Student: Which surface of the Campylobacter flagellar protein FliJ does this nanobody cover?

Target: MKTKYSSVLKVKKQALDKAESTLSKARNRQRQSELELELALKQYEEIKLPSSGSVQNLRQSLEFLDVARVFKEEKKQRVELSKKEVAHYQMLYKKANLEYEKIKYLESEELKELQKKLKKEEEKFIDEIAISRHFYGEKTND

Starting nanobody: QVQLVESGGGLVQPGRSLRLSCAASGYTLEYSLMAWYRQAPGKQRELVASIFIFDYATYADSVKGRFTISRDNGKNTVYLQMNSLKPEDTAVYYCNVKNPEYWGQGTQVTVSS

The two are predicted to dock like this:
């Protein structure tokens, strides 16, 4: 049974599905960025300063450690940006879901009213049949 | 036994290109911390390029835009593509792995007209 909301619900469902897909992709990007940070942190922690050697060797190691620190901080920043991206799309998904559920509720209320109307028409038809049989029965017996 | 073998060095004219390779045996370069260093006569060894996990690359200011570090995990090899070579790039180039630390023996790059 179709209602006056059927085409609008179809459009809103498509928008909701798009919002859900976009949010899912953003969550996957966040998950990937968090994994990358975890591995970058492990790699950073594995860099060791030499226990002995020249000042030149220490300077080289500290230079490399600073490069590694910058890499780690960039991955950390990407995680923070991915969190903001997910929050944004989660808000948009929530909004799309509310719009869809609102119209879906209106449709369900209309369907209830249509079912009441059809049931009333069915009862009226049954009553008309009973009246007709009553008149037929009386007319034929006399 | 871990071995790092550099190759691809040579004598070239300014403006030309060379591709250095660092092939590892006995050690897996995937996920490794790898760097290229160079040392010119009478100078301190300097960091040229490095590659981290996820192929994050860094470069010394003097080579940015001209050199590219890359990794081929299938060949267990790290590369240094050196374009627009200058006489100042003349040096012995060393492949270095940080975890644990290993060094190659070096390959000579000479840029001269």
């Amino acid at each position: 049974m179709k209602t006056k909301y059927s085409s609008v619900l179809k459009v809103k469902k498509q928008a909701l599905d798009k919002a859900e897909s976009t949010l899912s992709k953003a969550r996957n990007r966040q998950r990937q960025s968090e994994l990358e940070l975890e591995l970058a942190l492990k790699q950073y922690e594995e860099i060791k300063l030499p226990s002995s050697g020249s000042v030149q060797n220490l300077r080289q190691s500290l230079e490399f450690l600073d490069v590694a620190r910058v890499f780690k901080e960039e991955k950390k920043q990407r995680v923070e940006l991915s969190k903001k991206e997910v929050a944004h799309y989660q808000m948009l998904y929530k909004k799309a879901n509310l719009e869809y559920e609102k119209i879906k509720y209106l449709e369900s209320e209309e369907l209830k009213e249509l079912q009441k109307k059809l049931k009333k028409e069915e009862e009226k038809f049954i009553d008309e049949i009973a009246i007709s049989r009553h008149f037929y029965g009386e007319k034929t017996n006399d | 036994q871990v071995q790092l073998v550099e190759s691809g060095g040579g004598l070239v004219q300014p403006g030309r290109s060379l591709r250095l390779s660092c092939a590892a045996s006995g050690y897996t370069l995937e996920y490794s911390l790898m760097a290229w260093y160079r040392q010119a006569p009478g100078k301190q060894r300097e960091l040229v390029a490095s590659i981290f996990i996820f192929d994050y690359a860094t470069y010394a200011d003097s080579v940015k835009g001209r050199f590219t570090i890359s990794r081929d995990n299938g060949k267990n090899t790290v590369y240094l593509q050196m374009n627009s070579l200058k006489p100042e790039d003349t040096a012995v180039y060393y492949c270095n792995v940080k975890n644990p630390e290993y060094w190659g023996q070096g390959t000579q790059v000479t840029v001269s007209s």

Tutor: A mostly helical face, where target Leu39, Phe64, Val67 and Phe71 form a hydrophobic patch alongside polar Gln43. Binder CDR2 covers much of it with Phe52, Ile53, Phe54 and Tyr56. Numbering is sequential along each chain, not an antibody scheme. All structures and binding effects here come from computation, not experiment.

Student: What do Phe54Leu and Asn99Tyr do to the binder?

Tutor: They bring a predicted loss. Phe54 originally touches target Glu36, Leu39 and Lys75, while Asn99 in CDR3 hydrogen-bonds to target Glu46. The mutant has no reliable placement, and the two effects cannot be separated.

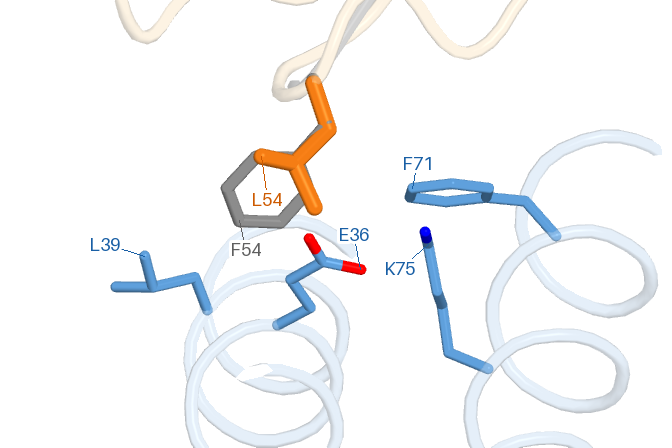
Phe54Leu overlaid on the earlier pose, with the old side chain gray, the new one orange and target Glu36, Leu39, Phe71 and Lys75 blue. Dashes in these pictures mark polar contacts in a single prediction; a bond that most other predictions lack is treated as absent in the text.

Student: What about Phe52Trp, Phe54Gly and Tyr56Arg?

Tutor: A large predicted loss, with no dependable pose. Phe52 sits among target Gln43, Phe64, Val67, Ala68 and Phe71. Tryptophan may crowd that site, while the other substitutions remove neighbouring aromatic rings.

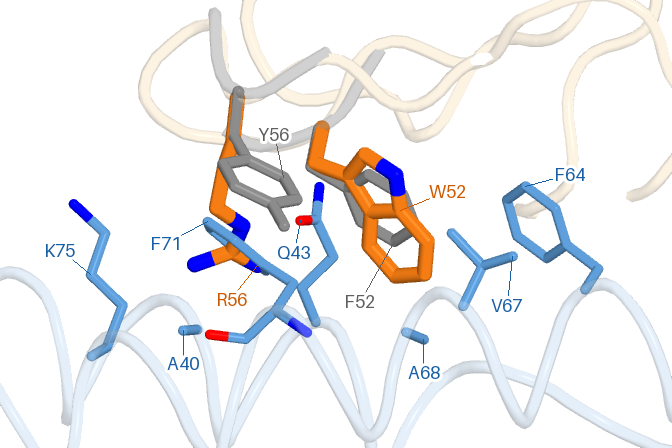
Phe52Trp and Tyr56Arg overlaid on the earlier pose, near target Gln43, Phe64 and Phe71.

Student: And Ser50Asp with Tyr56Ser?

Tutor: The predicted loss is large, and the pose uncertain. Ser50 lies against target Phe64, probably a poor neighbour for a carboxylate. Tyr56 touches target Phe71 and hydrogen-bonds to Glu74, which serine may be too short to reach.

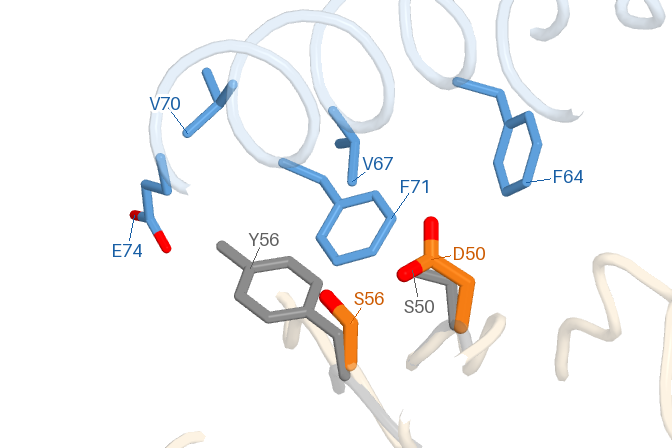
Ser50Asp and Tyr56Ser overlaid on the earlier pose, near target Phe64, Phe71 and Glu74.

Student: How do Phe52His and Tyr56Leu fare?

Tutor: They also give a large predicted loss, without a clear binding mode. Both original rings touch target Phe71. Histidine is smaller and more polar than phenylalanine, and leucine is shorter than tyrosine, so coverage of the patch may suffer.

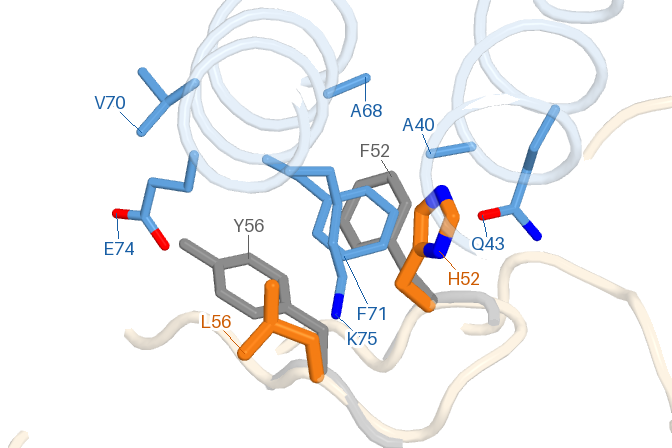
Phe52His and Tyr56Leu overlaid on the earlier pose, near target Gln43, Ala68 and Phe71.

Student: What does Tyr56Val do alone?

Tutor: It is enough for a large predicted loss. No trustworthy pose emerges, but short, branched valine plausibly cannot reach across target Phe71 toward Glu74 as tyrosine does.

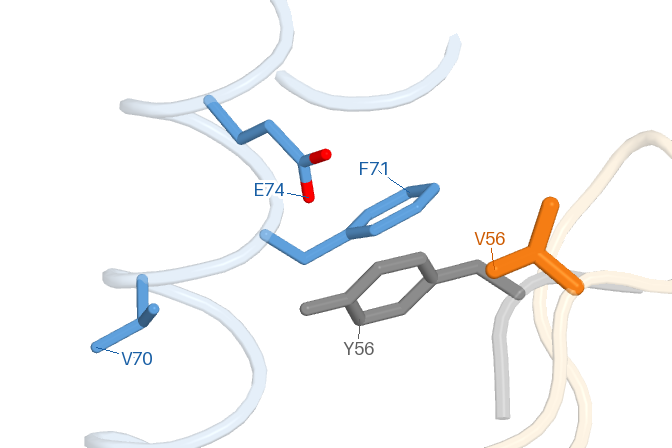
Tyr56Val beside target Val70, Phe71 and Glu74.

Student: And Glu101Lys in CDR3?

Tutor: This charge reversal produces a large predicted loss. Glu101 has no stable target contact and the mutant cannot be placed reliably, so contacts do not explain it.

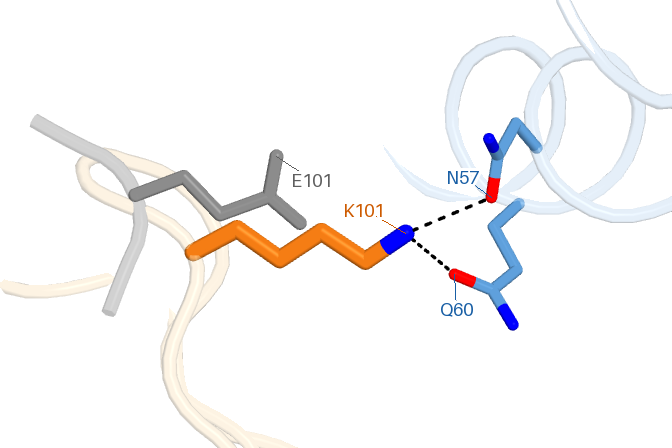
Glu101Lys with target Asn57 and Gln60.

Student: What if Tyr56Lys, Asn99Tyr and Glu101Lys come together?

Tutor: That is a predicted gain, and the mutant replaces the starting design as the current lead. Tyr99 trades target Glu46 for a hydrogen bond to Asn57 and contact with Gln60 and Phe64, a mixed surface suited to a hydroxyl-bearing ring. Lys56 keeps target Phe71 but loses Glu74, and Lys101 has no lasting partner.

Elsewhere, binder Tyr27 and Ser32 gain hydrogen bonds to target Glu46, and Phe54 reaches target Phe71. Binder Tyr31 loses its backbone bond to target Gln43, Leu33 leaves that same residue, and Ser50 leaves target Phe64. Two of these substitutions appear in earlier losses, so context seems to matter, and none earns sole credit.

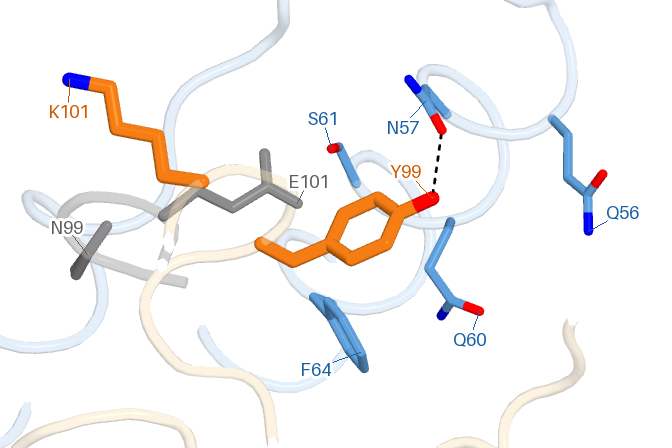
Asn99Tyr and Glu101Lys near target Asn57, Gln60 and Phe64, with the old binder overlaid on the new pose.

Student: From there, what about Tyr31Gln, Phe54Gly and Tyr99Phe?

Tutor: A large loss is predicted, with the pose unresolved. Tyr31 in CDR1 touches target Lys42 in the current lead. Glycine removes the side chain meeting target Glu36, Leu39, Phe71 and Lys75, and phenylalanine lacks the hydroxyl that probably bonds to target Asn57. Any of these could matter.

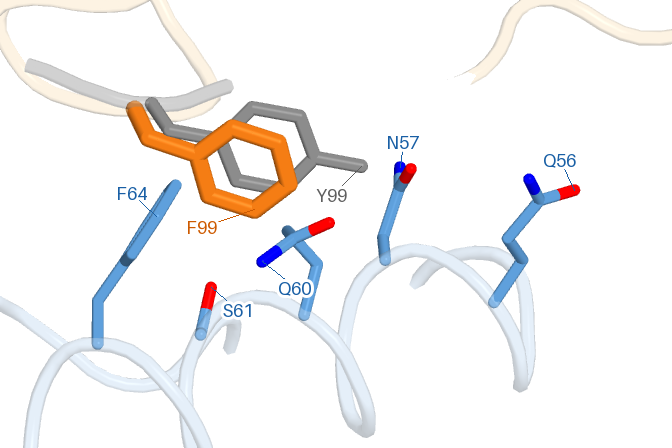
Tyr99Phe overlaid on the earlier pose, near target Asn57, Gln60 and Phe64.

Student: And Phe52Tyr with Thr58Val?

Tutor: The pair gives a predicted gain, and both are carried forward. Tyr52 keeps target Gln43 and Val67, exchanging Phe64 for Ala68. Val58 grazes target Val67, where threonine has no steady contact, and binder Tyr31 regains its backbone bond to Gln43. Tyrosine may suit the partly polar site and valine its hydrophobic neighbour, but their shares are unknown.

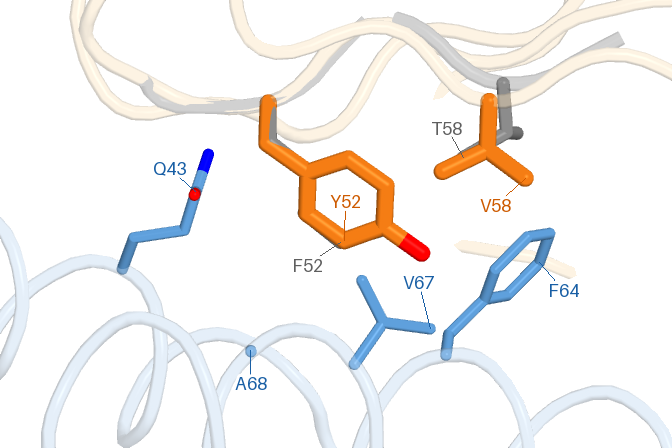
Phe52Tyr and Thr58Val beside target Gln43, Phe64, Val67 and Ala68.

Student: What follows from Tyr27Lys, Tyr31Val and Tyr99His?

Tutor: A large predicted loss and no settled pose. In the current lead, Tyr27 brushes target Glu46, and Tyr31 meets target Leu39, Lys42 and Gln43. Both CDR1 rings disappear, and histidine may not span target Asn57, Gln60 and Phe64 as Tyr99 does.

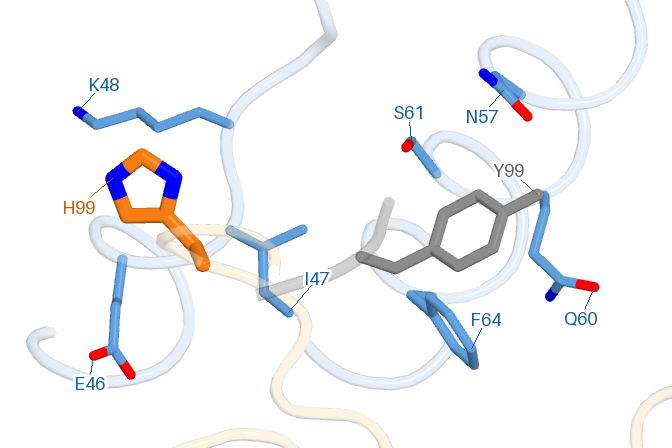
Tyr99His overlaid on the earlier pose, near target Asn57, Gln60 and Phe64.

Student: How about Leu33Arg, Tyr52Phe and Asp55Asn?

Tutor: Here too the predicted loss is large and the placement doubtful. Leu33 rests against target Ile47 and Phe64, a hydrophobic spot likely to disfavor arginine's charge. Position 52 also loses its hydroxyl near target Gln43, while Asp55 has no consistent contact to lose.

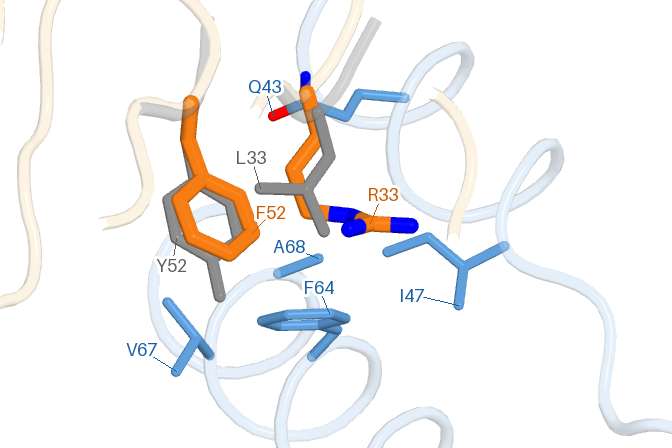
Leu33Arg and Tyr52Phe beside target Gln43, Ile47 and Phe64.

Student: What does Phe54Leu do by itself?

Tutor: It yields a predicted gain and joins the current lead. Leucine keeps target Glu36 and Phe71 but gives up Leu39 and Lys75. The smaller hydrophobe may fit more comfortably, though contacts alone do not explain the gain. Its earlier loss comes paired with Asn99Tyr on a different background.

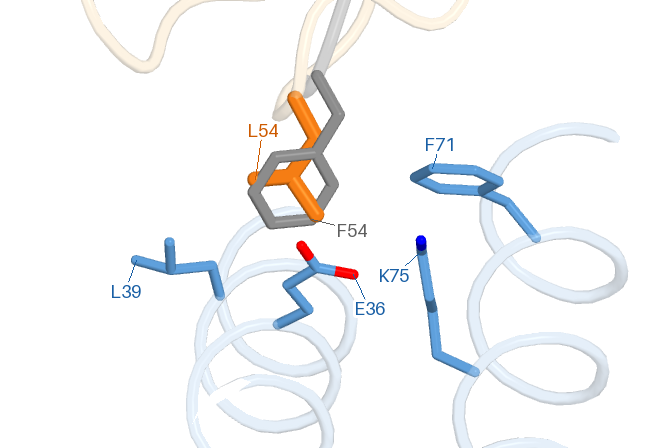
Phe54Leu beside target Glu36, Leu39, Phe71 and Lys75.

Student: And Ser50Leu with Lys56Ile?

Tutor: That mutant shows a large predicted loss and lacks a credible pose. Ser50 only skims target Phe64, yet there may be no room for leucine. Isoleucine, branched like the earlier valine, may lie along target Phe71 less easily than flexible lysine.

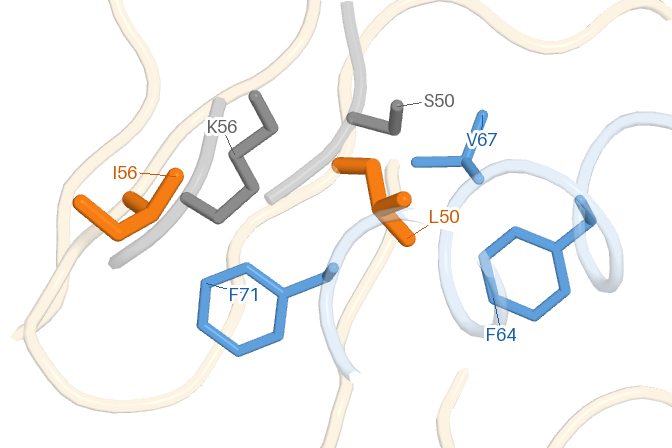
Ser50Leu and Lys56Ile beside target Phe64, Val67 and Phe71.

Student: What about Tyr52Phe, Leu54Phe and Tyr99Gly?

Tutor: Together they cause a large predicted loss, leaving the pose undefined. The reversions undo changes beside target Gln43 and Val67, and beside Glu36 and Phe71. Glycine removes the ring spanning target Asn57, Gln60 and Phe64, and may loosen CDR3.

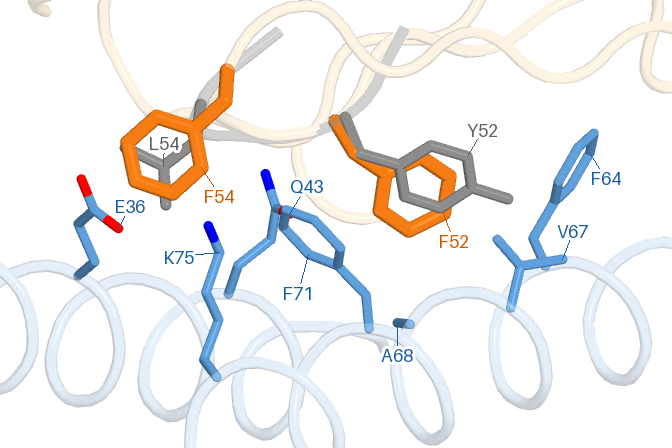
Tyr52Phe and Leu54Phe beside target Glu36, Gln43, Val67 and Phe71.

Student: And Tyr52Leu alone?

Tutor: The predicted loss is large. Tyr52 lies against target Gln43 and Val67, whereas the mutant has no convincing placement. Hydrophobicity alone seems insufficient here, and the ring's size and flat shape probably matter.

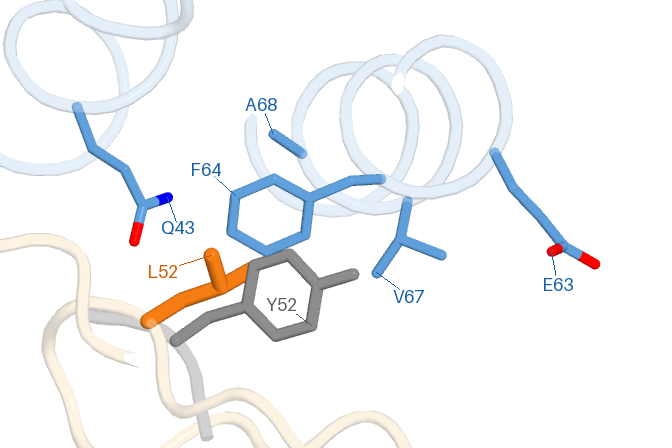
Tyr52Leu beside target Gln43, Phe64 and Val67.

Student: How does Tyr31His fare?

Tutor: Predicted binding is essentially unchanged, so the current lead stays. Histidine preserves both the contact with target Leu39 and the backbone hydrogen bond to Gln43, which may explain the tolerance.

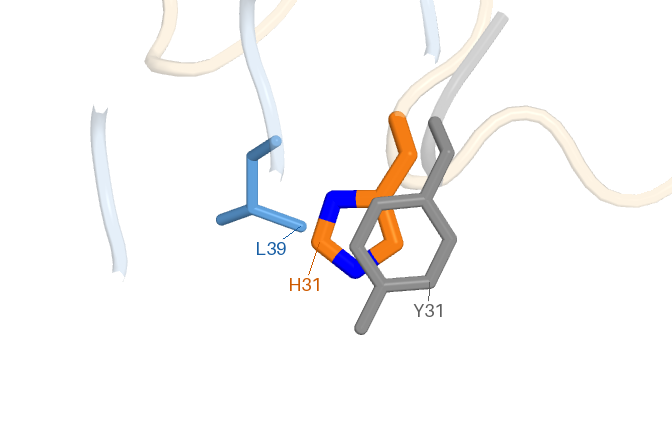
Tyr31His beside target Leu39.

Student: What about Leu33Phe, Ile53Leu and Tyr99Asn?

Tutor: They bring a large predicted loss, with no reliable pose. Phenylalanine may crowd target Phe64, which Leu33 touches. Ile53 nestles among target Leu39, Ala40, Gln43 and Phe71, with a backbone bond to Gln43, so different branching could disturb it. Asparagine lacks Tyr99's reach across target Asn57, Gln60 and Phe64.

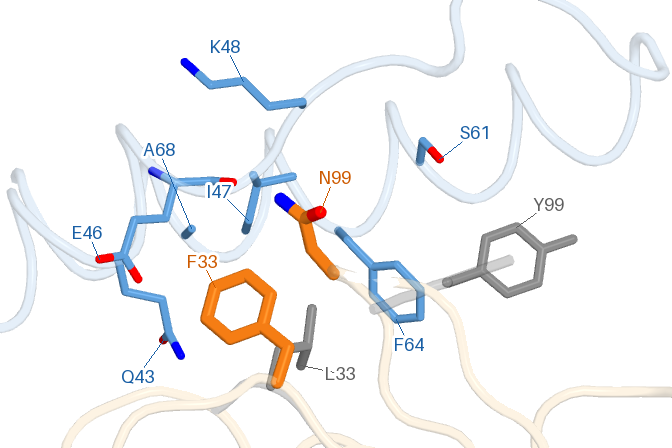
Leu33Phe and Tyr99Asn overlaid on the earlier pose, near target Glu46, Ile47 and Phe64.

Student: And Tyr31Glu?

Tutor: The prediction is about level, and Tyr31 stays. Glutamate swaps contact with target Leu39 for a salt bridge to Lys42 while keeping the backbone bond to Gln43, apparently an even trade.

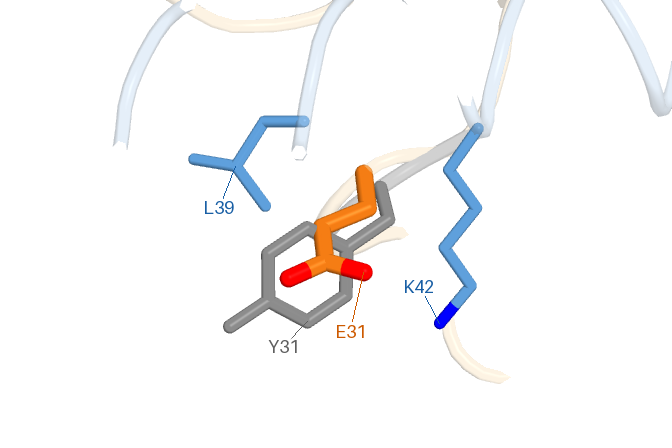
Tyr31Glu beside target Leu39 and Lys42.

Student: Which design is best overall?

Tutor: The one carrying Phe52Tyr, Phe54Leu, Tyr56Lys, Thr58Val, Asn99Tyr and Glu101Lys. It shows a large predicted gain over the start, with moderate confidence in its modelled interface.

Final nanobody: QVQLVESGGGLVQPGRSLRLSCAASGYTLEYSLMAWYRQAPGKQRELVASIYILDKAVYADSVKGRFTISRDNGKNTVYLQMNSLKPEDTAVYYCNVKYPKYWGQGTQVTVSS

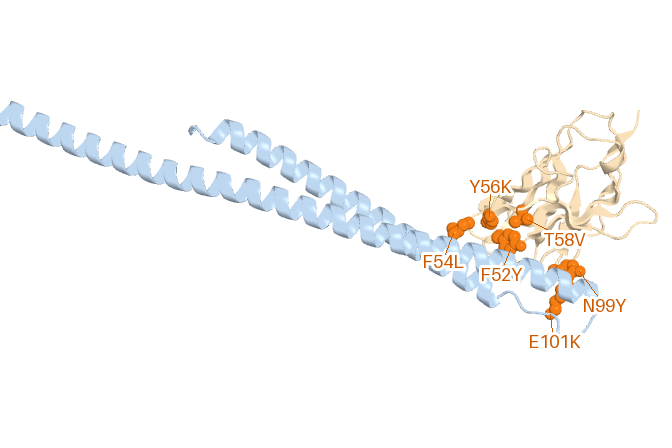
The final complex, with the target pale blue, the binder pale orange and side chains that differ from the start as orange spheres.

Student: So what does this target want from a binder?

Tutor: The predictions favor a closely fitted CDR2: Tyr52 against target Gln43 and Val67, Ile53 among target Leu39, Ala40 and Phe71, and medium-sized hydrophobic Leu54 with long Lys56 beside that Phe71. In CDR3 they favor tyrosine at 99, bonding to target Asn57 and joining binder Leu33 and framework Leu47 around target Phe64. Binder position 31 accepts tyrosine, histidine or glutamate, each retaining the backbone bond to target Gln43.

They disfavor leucine at binder position 52, valine at 56 and Glu101Lys alone on the starting design. Charge or extra bulk at 33 and 50, glycine at 54 and replacing Tyr99 also look risky, although that evidence comes only from combined substitutions.